The binder covers a mostly helical surface of the anti-sigma factor antagonist from Mycobacterium grossiae, where leucines, a methionine and a loop phenylalanine lie among polar and charged side chains.

Target sequence: MTVLSVGGDVDLATATTLSEQIRTVLGHRPPILVLDLTDVEFLASAGLQVLVDAYRTAPSTRVAVVAAGPATRRPITMTELHQLLELYPSLDKARAALGGD

Starting minibinder: SNNEFRDAYLDMVKKGKAKTEEAAKQYFIDQLKVVGQVWGEVNAKKYIRLVKRAKKELGLTEKDLEEIFGDKAEKFMKLLEEAEASGDDDN

A model of the two together, with the target as the first chain:
């Protein structure tokens, strides 16, 4: 299980860097990638685009998202992306469900 | 819940996260454009229900819907009109 922790705002200014980080991690072909958004304060539409792209371009990797607060969890659930992305309220819950180390 | 888009919109305005009401509405328009890239192809019925709910809760105009659907507006506007005429999947 590979965990990528994200913080601050995920918006147009920061989304390209996050996409490159995800691409680098996926290049190692992990069976599971967890995007930990716990410290993200605002998830703009550019941030949702990053999540959609990660889901669509990584068919051999399970992509899970950790989101607890309304700034991150609400946009994911409102758009029903949680039905495509495995959504957890905490990293501990994700580790328990996914059997990670 | 039943009014998720409206509640999120009111929260953005109350907390000053958007400079104007139009900017707050545009945030949700942009979200619907993004998720249309997956839902519009994988599950068009789900996408239409999602847009129909947002239209009702946020008062989206025909112009807003054309922006959301983009190049596929002719297809999705027709599907939305059919869903609104049926009434069954709205509530």
């Amino acid at each position: 299980m590979t965990v990528l922790s994200v913080g601050g705002d995920v918006d147009l200014a920061t989304a390209t860097t996050l996409s490159e980080q995800i691409r680098t991690v996926l290049g190692h072909r992990p069976p599971i990638l967890v995007l930990d958004l716990t410290d993200v304060e605002f998830l703009a539409s550019a941030g949702l685009q990053v999540l959609v792209d990660a889901y669509r371009t990584a068919p051999s990797t399970r992509v899970a998202v950790v989101a607890a607060g309304p700034a991150t969890r609400r946009p994911i659930t409102m758009t029903e992306l949680h039905q495509l992305l495995e959504l957890y309220p905490s990293l501990d819950k994700a580790r328990a469900a996914l059997g990670g180390d | 819940s039943n009014n998720e888009f409206r509640d999120a919109y009111l929260d953005m305005v109350k907390k000053g996260k958007a400079k104007t009401e139009e900017a707050a509405k545009q945030y949700f328009i942009d979200q619907l454009k993004v998720v249309g890239q997956v839902w519009g192809e994988v599950n068009a019925k789900k996408y239409i229900r999602l847009v129909k709910r947002a239209k009702k809760e946020l008062g989206l105009t025909e112009k807003d819907l054309e922006e959301i659907f983009g190049d596929k507006a002719e297809k999705f506007m027709k599907l939305l009109e059919e869903a609104e005429a049926s009434g069954d999947d709205d509530n």

Every structure and binding effect described here is predicted by computer, with nothing measured. Each mutant is made from, and compared with, the best binder so far, called the reference.

## Positions 4 and 35

Problem: What do E4W in binder helix 1 and V35L in helix 2 do together?

Solution: The predicted effect is strongly negative. Originally, E4 rests against target M78, and V35 against target T79 and L81. The larger replacements may crowd these sites, but the mutant cannot be placed reliably, and neither mutation is isolated.

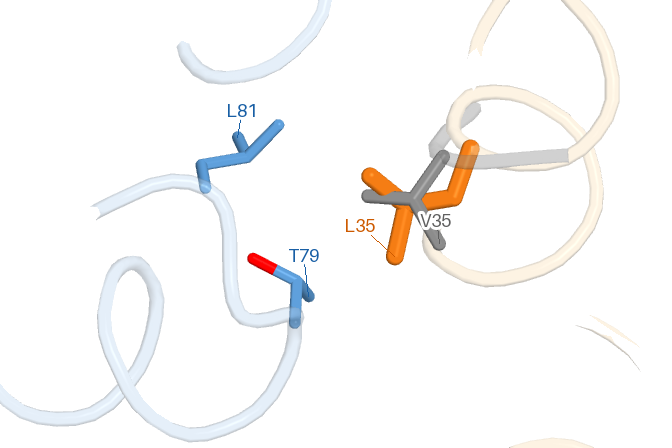
V35L beside target T79 and L81, with the old side chain gray, the new orange and target residues blue. Each close-up shows one of several predicted models, with close polar atoms joined by dashes; the description keeps to bonds found in a majority of the models.

## Position 41

Problem: How does the charge reversal E41K in helix 2 fare?

Solution: It is predicted to be harmless, and the reference stays. The glutamate has no lasting partner, whereas lysine approaches the similarly charged target R56. A new hydrogen bond from binder Q37 to that arginine may offset the repulsion.

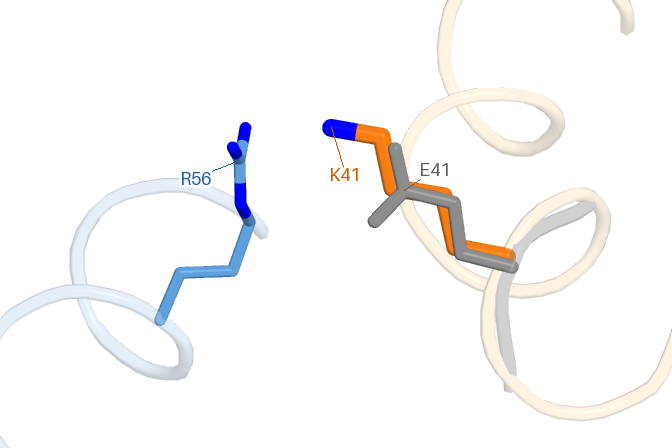
E41K near target R56.

## Position 30

Problem: What happens when D30N removes a charge from helix 2?

Solution: The predicted effect is neutral, so D30 stays. Both side chains only graze target S45, suggesting that this charge matters little.

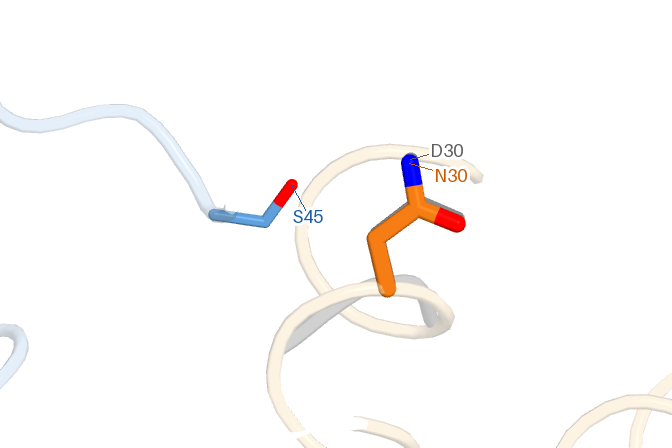
D30N near target S45.

## Positions 31 and 34

Problem: What comes of Q31L and V34Y in helix 2?

Solution: The pair is predicted to be helpful and is carried forward. Binder residue 31 trades target L48 for S45 and T79, while residue 34 keeps target L48 and Q49 but leaves S45. Leucine may suit this partly greasy site better than a polar amide, though the mutations cannot be credited separately.

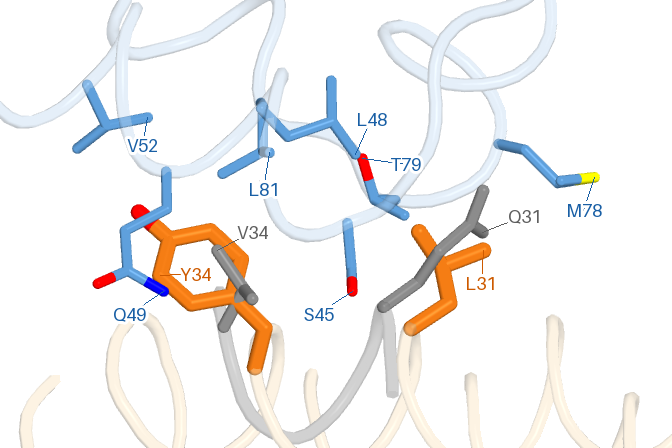
Q31L and V34Y with target S45, L48, Q49 and T79.

## Positions 17, 28, 31 and 34

Problem: How does K17R in a loop combine with F28L, L31I and Y34T in helix 2?

Solution: The mutant is about level by the score and is not kept. Arginine retains the salt bridge to target D9 but loses that to target E41. Binder L28 only brushes target M78, which binder I31 now contacts, perhaps compensating. Threonine preserves tyrosine's partners.

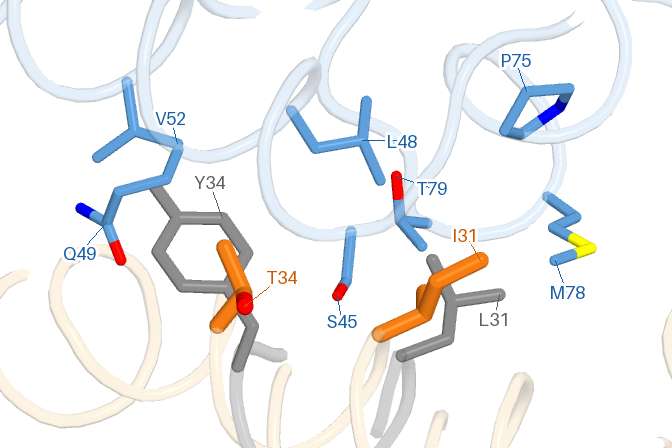
L31I and Y34T with target S45, L48, Q49 and M78.

## Positions 31 and 46

Problem: What follows from L31F together with K46M in helix 3?

Solution: They are predicted to be very harmful, and no dependable bound arrangement emerges. Phenylalanine may be too bulky for leucine's place against target S45 and T79. Methionine cannot reproduce lysine's salt bridge to target E80 or hydrogen bond to Q83. Either could be responsible.

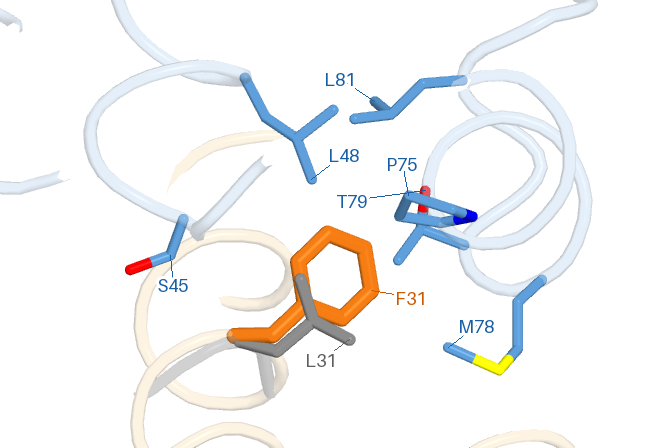
L31F laid onto the reference pose, near target S45, L48 and T79.

## Positions 17 and 38

Problem: How does the binder respond to K17N with V38W in helix 2?

Solution: This mutant is far inferior by the score. Asparagine loses the salt bridges to target D9 and E41 and scarcely reaches F42. Tryptophan exchanges valine's contact with target L81 for V52, Y55, R56 and L84, so a wider reach does not guarantee improvement.

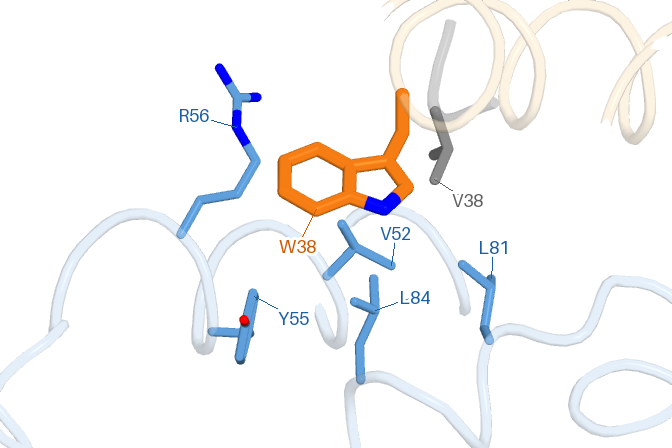
V38W among target V52, Y55, R56, L81 and L84.

## Positions 31 and 38

Problem: What is the effect of L31R with V38I?

Solution: The predicted effect is sharply negative. Isoleucine keeps valine's contact with target L81, but arginine leaves target S45 and T79 for L48, and binder Y27 loses its hydrogen bond to the target backbone. Placing a charge against nonpolar surface is one plausible cost.

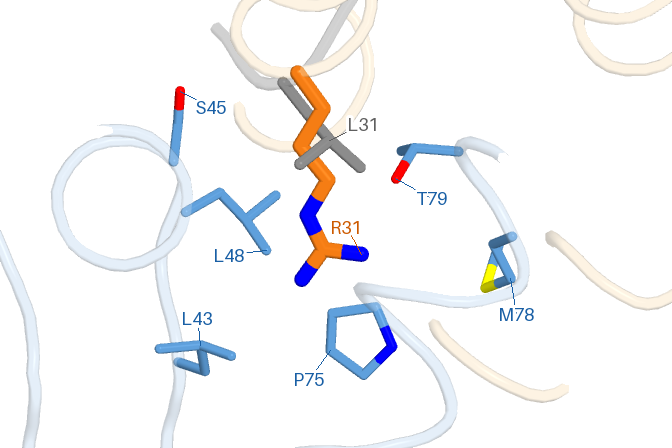
L31R with target L43, S45, L48 and T79.

## Position 17

Problem: What does reversing a loop charge with K17E do?

Solution: It is predicted to be helpful and joins the reference. Glutamate still lies against target F42 but gives up the salt bridges to target D9 and E41. Elsewhere, binder Y27 and D30 gain target S45, and binder L31 gains target L48, while other contacts lapse. Helix 2 may settle better, since the local contacts alone do not explain the gain.

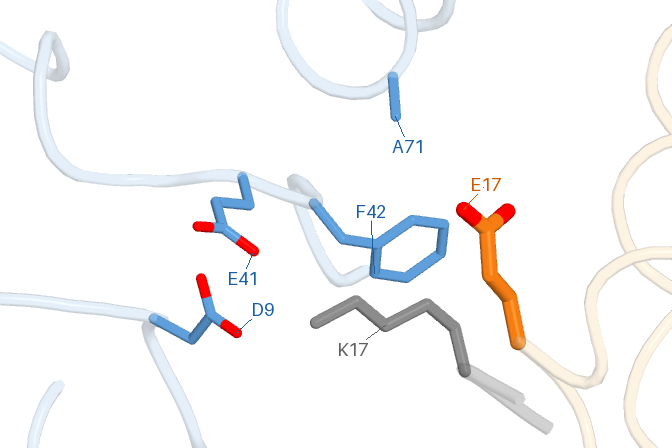
K17E with target D9, E41, F42 and A71.

## Positions 3, 9, 28 and 34

Problem: How do N3H, Y9M, F28L and Y34I fare together?

Solution: The mutant is superior by the score, and all four carry forward. Binder residues 3, in a loop, and 9, in helix 1, have no persistent target contact before or after. Leucine keeps phenylalanine's contact with target M78. Isoleucine adds target L48 and V52 to S45 and Q49, a nonpolar match that may contribute but is not tested alone.

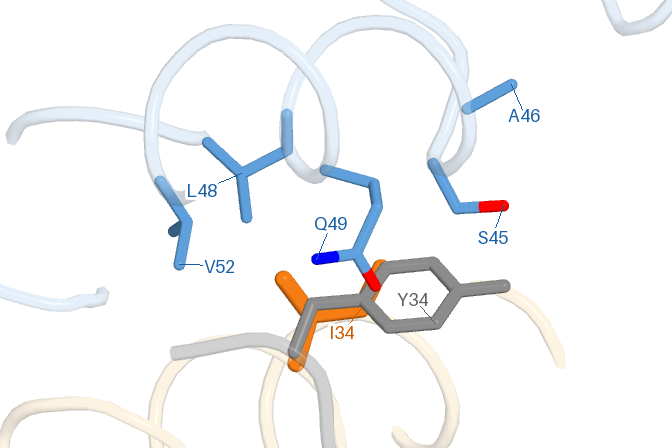
Y34I with target S45, L48, Q49 and V52.

## Position 35

Problem: What happens when V35N introduces an amide?

Solution: It is predicted to be highly harmful. Asparagine still touches target T79 and adds a hydrogen bond to its backbone, but binder V38 loses target Y55 and R56, and binder K15 nears the positive target R74. The bond probably fails to repay the cost of taking an amide out of water.

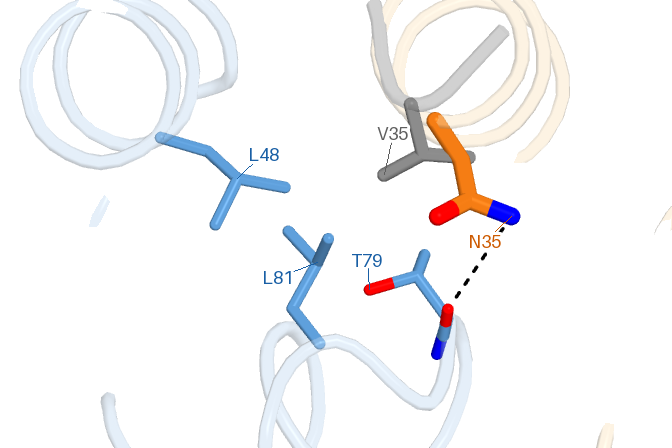
V35N with target L48, T79 and L81.

## Position 27

Problem: How does Y27I in helix 2 compare?

Solution: The predicted effect is negative. Tyrosine lies against target F42 and A44 and hydrogen-bonds to the backbone of target L43. Isoleucine retains only F42, suggesting that the ring's reach and its hydroxyl are useful.

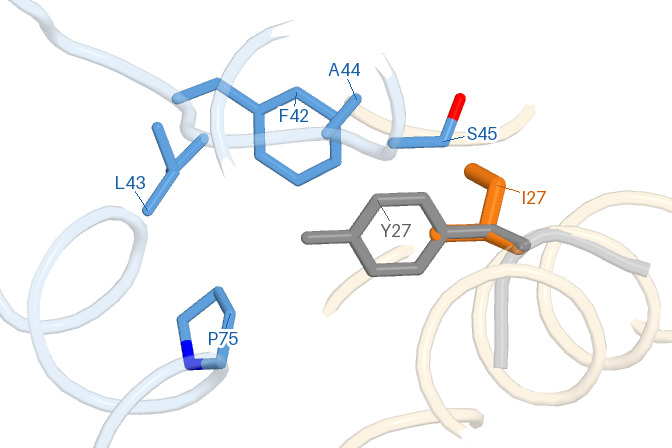
Y27I beside target F42, L43 and A44.

## Positions 38 and 39

Problem: What do the helix 2 neighbours V38L and W39I do?

Solution: By the score, the pair is much inferior. Leucine keeps valine's partners. Isoleucine loses tryptophan's hydrogen bond to the target T79 backbone and its contacts with E80 and Q83, and only skims L84. The missing indole ring is the likelier cause.

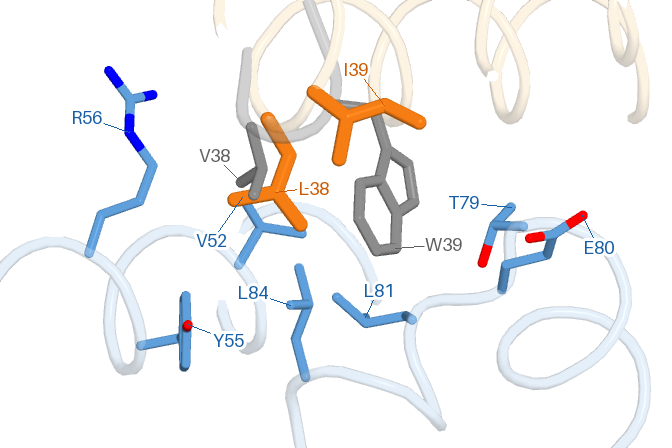
V38L and W39I with target V52, Y55, T79, E80 and L84.

## Positions 17 and 35

Problem: What results from E17L with V35I?

Solution: They are predicted to be harmless, but are not adopted. Leucine keeps target F42 while losing the salt bridge that glutamate now makes with target R74. Isoleucine keeps target T79 and adds L81. The changes may cancel, or both may be minor.

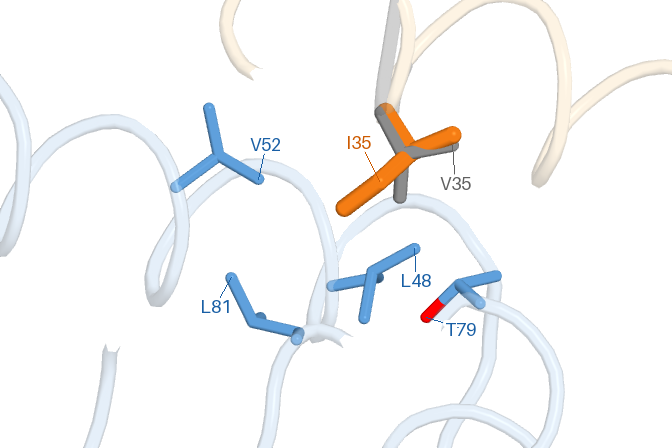
V35I with target L48, V52, T79 and L81.

## Positions 4, 31, 37 and 39

Problem: How does a mutant with E4L, L31S, Q37N and W39Y perform?

Solution: The predicted effect is large and negative. Binder residue 4 stays on target M78, but little serine gives up most of leucine's contact with target S45, L48, P75 and T79. Asparagine loses the hydrogen bond to target Q49. Tyrosine bonds to the target backbone at T79, E80 and L81, apparently without making up the losses.

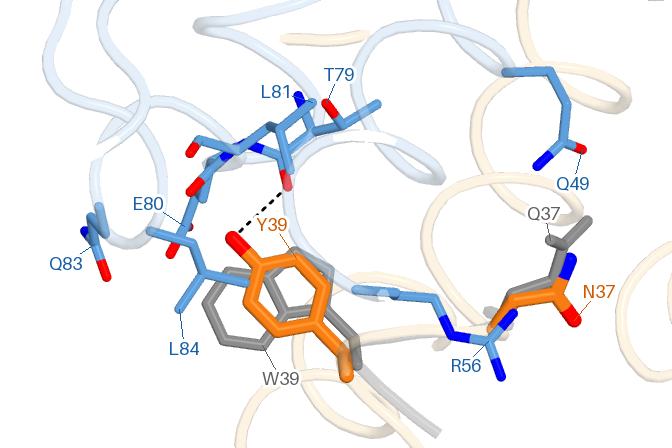
W39Y and Q37N with target Q49, R56, T79, E80 and L81.

## Positions 27 and 46

Problem: What do two arginines, Y27R and K46R, bring?

Solution: Together they are predicted to be severely harmful. Binder R27 loses the bond to target L43 and hardly meets F42. Binder R46 keeps the salt bridge to target E80, but not the close packing or the bond to Q83. Preserving charge evidently need not preserve fit.

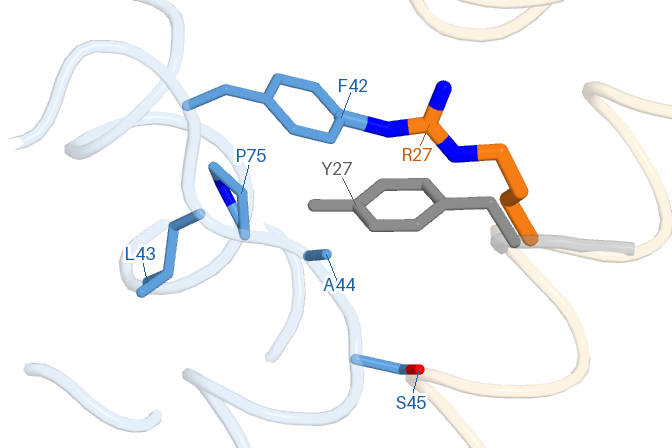
Y27R beside target F42, L43 and A44.

## The resulting design

The best design carries N3H, Y9M, K17E, F28L, Q31L and V34I, and is far superior to the start by the score.

Final sequence: SNHEFRDAMLDMVKKGEAKTEEAAKQYLIDLLKIVGQVWGEVNAKKYIRLVKRAKKELGLTEKDLEEIFGDKAEKFMKLLEEAEASGDDDN

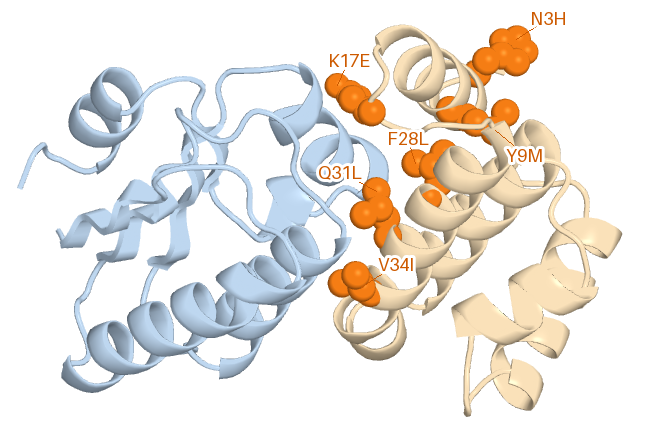
The whole final complex, with the target pale blue, the binder pale orange and changed side chains as orange spheres.

The predictions favor medium-sized aliphatic side chains along binder helix 2: leucine at 31, isoleucine at 34 and valines at 35 and 38, covering target L48, V52, P75, T79 and L84. Isoleucine appears tolerated at 31 and 35. They also favor two binder aromatics that hydrogen-bond to the target backbone, Y27 to target L43 and W39 to target T79. Around these, binder helix 1 covers target M78, binder K46 pairs with target E80 and Q83, and glutamate is preferred to lysine at binder position 17.

The clearest changes to avoid are asparagine at 35 and loss of the tyrosine at 27. Combined mutations also argue, less directly, against an aromatic, charged or tiny residue at 31, enlarging V38, and replacing W39 or K46.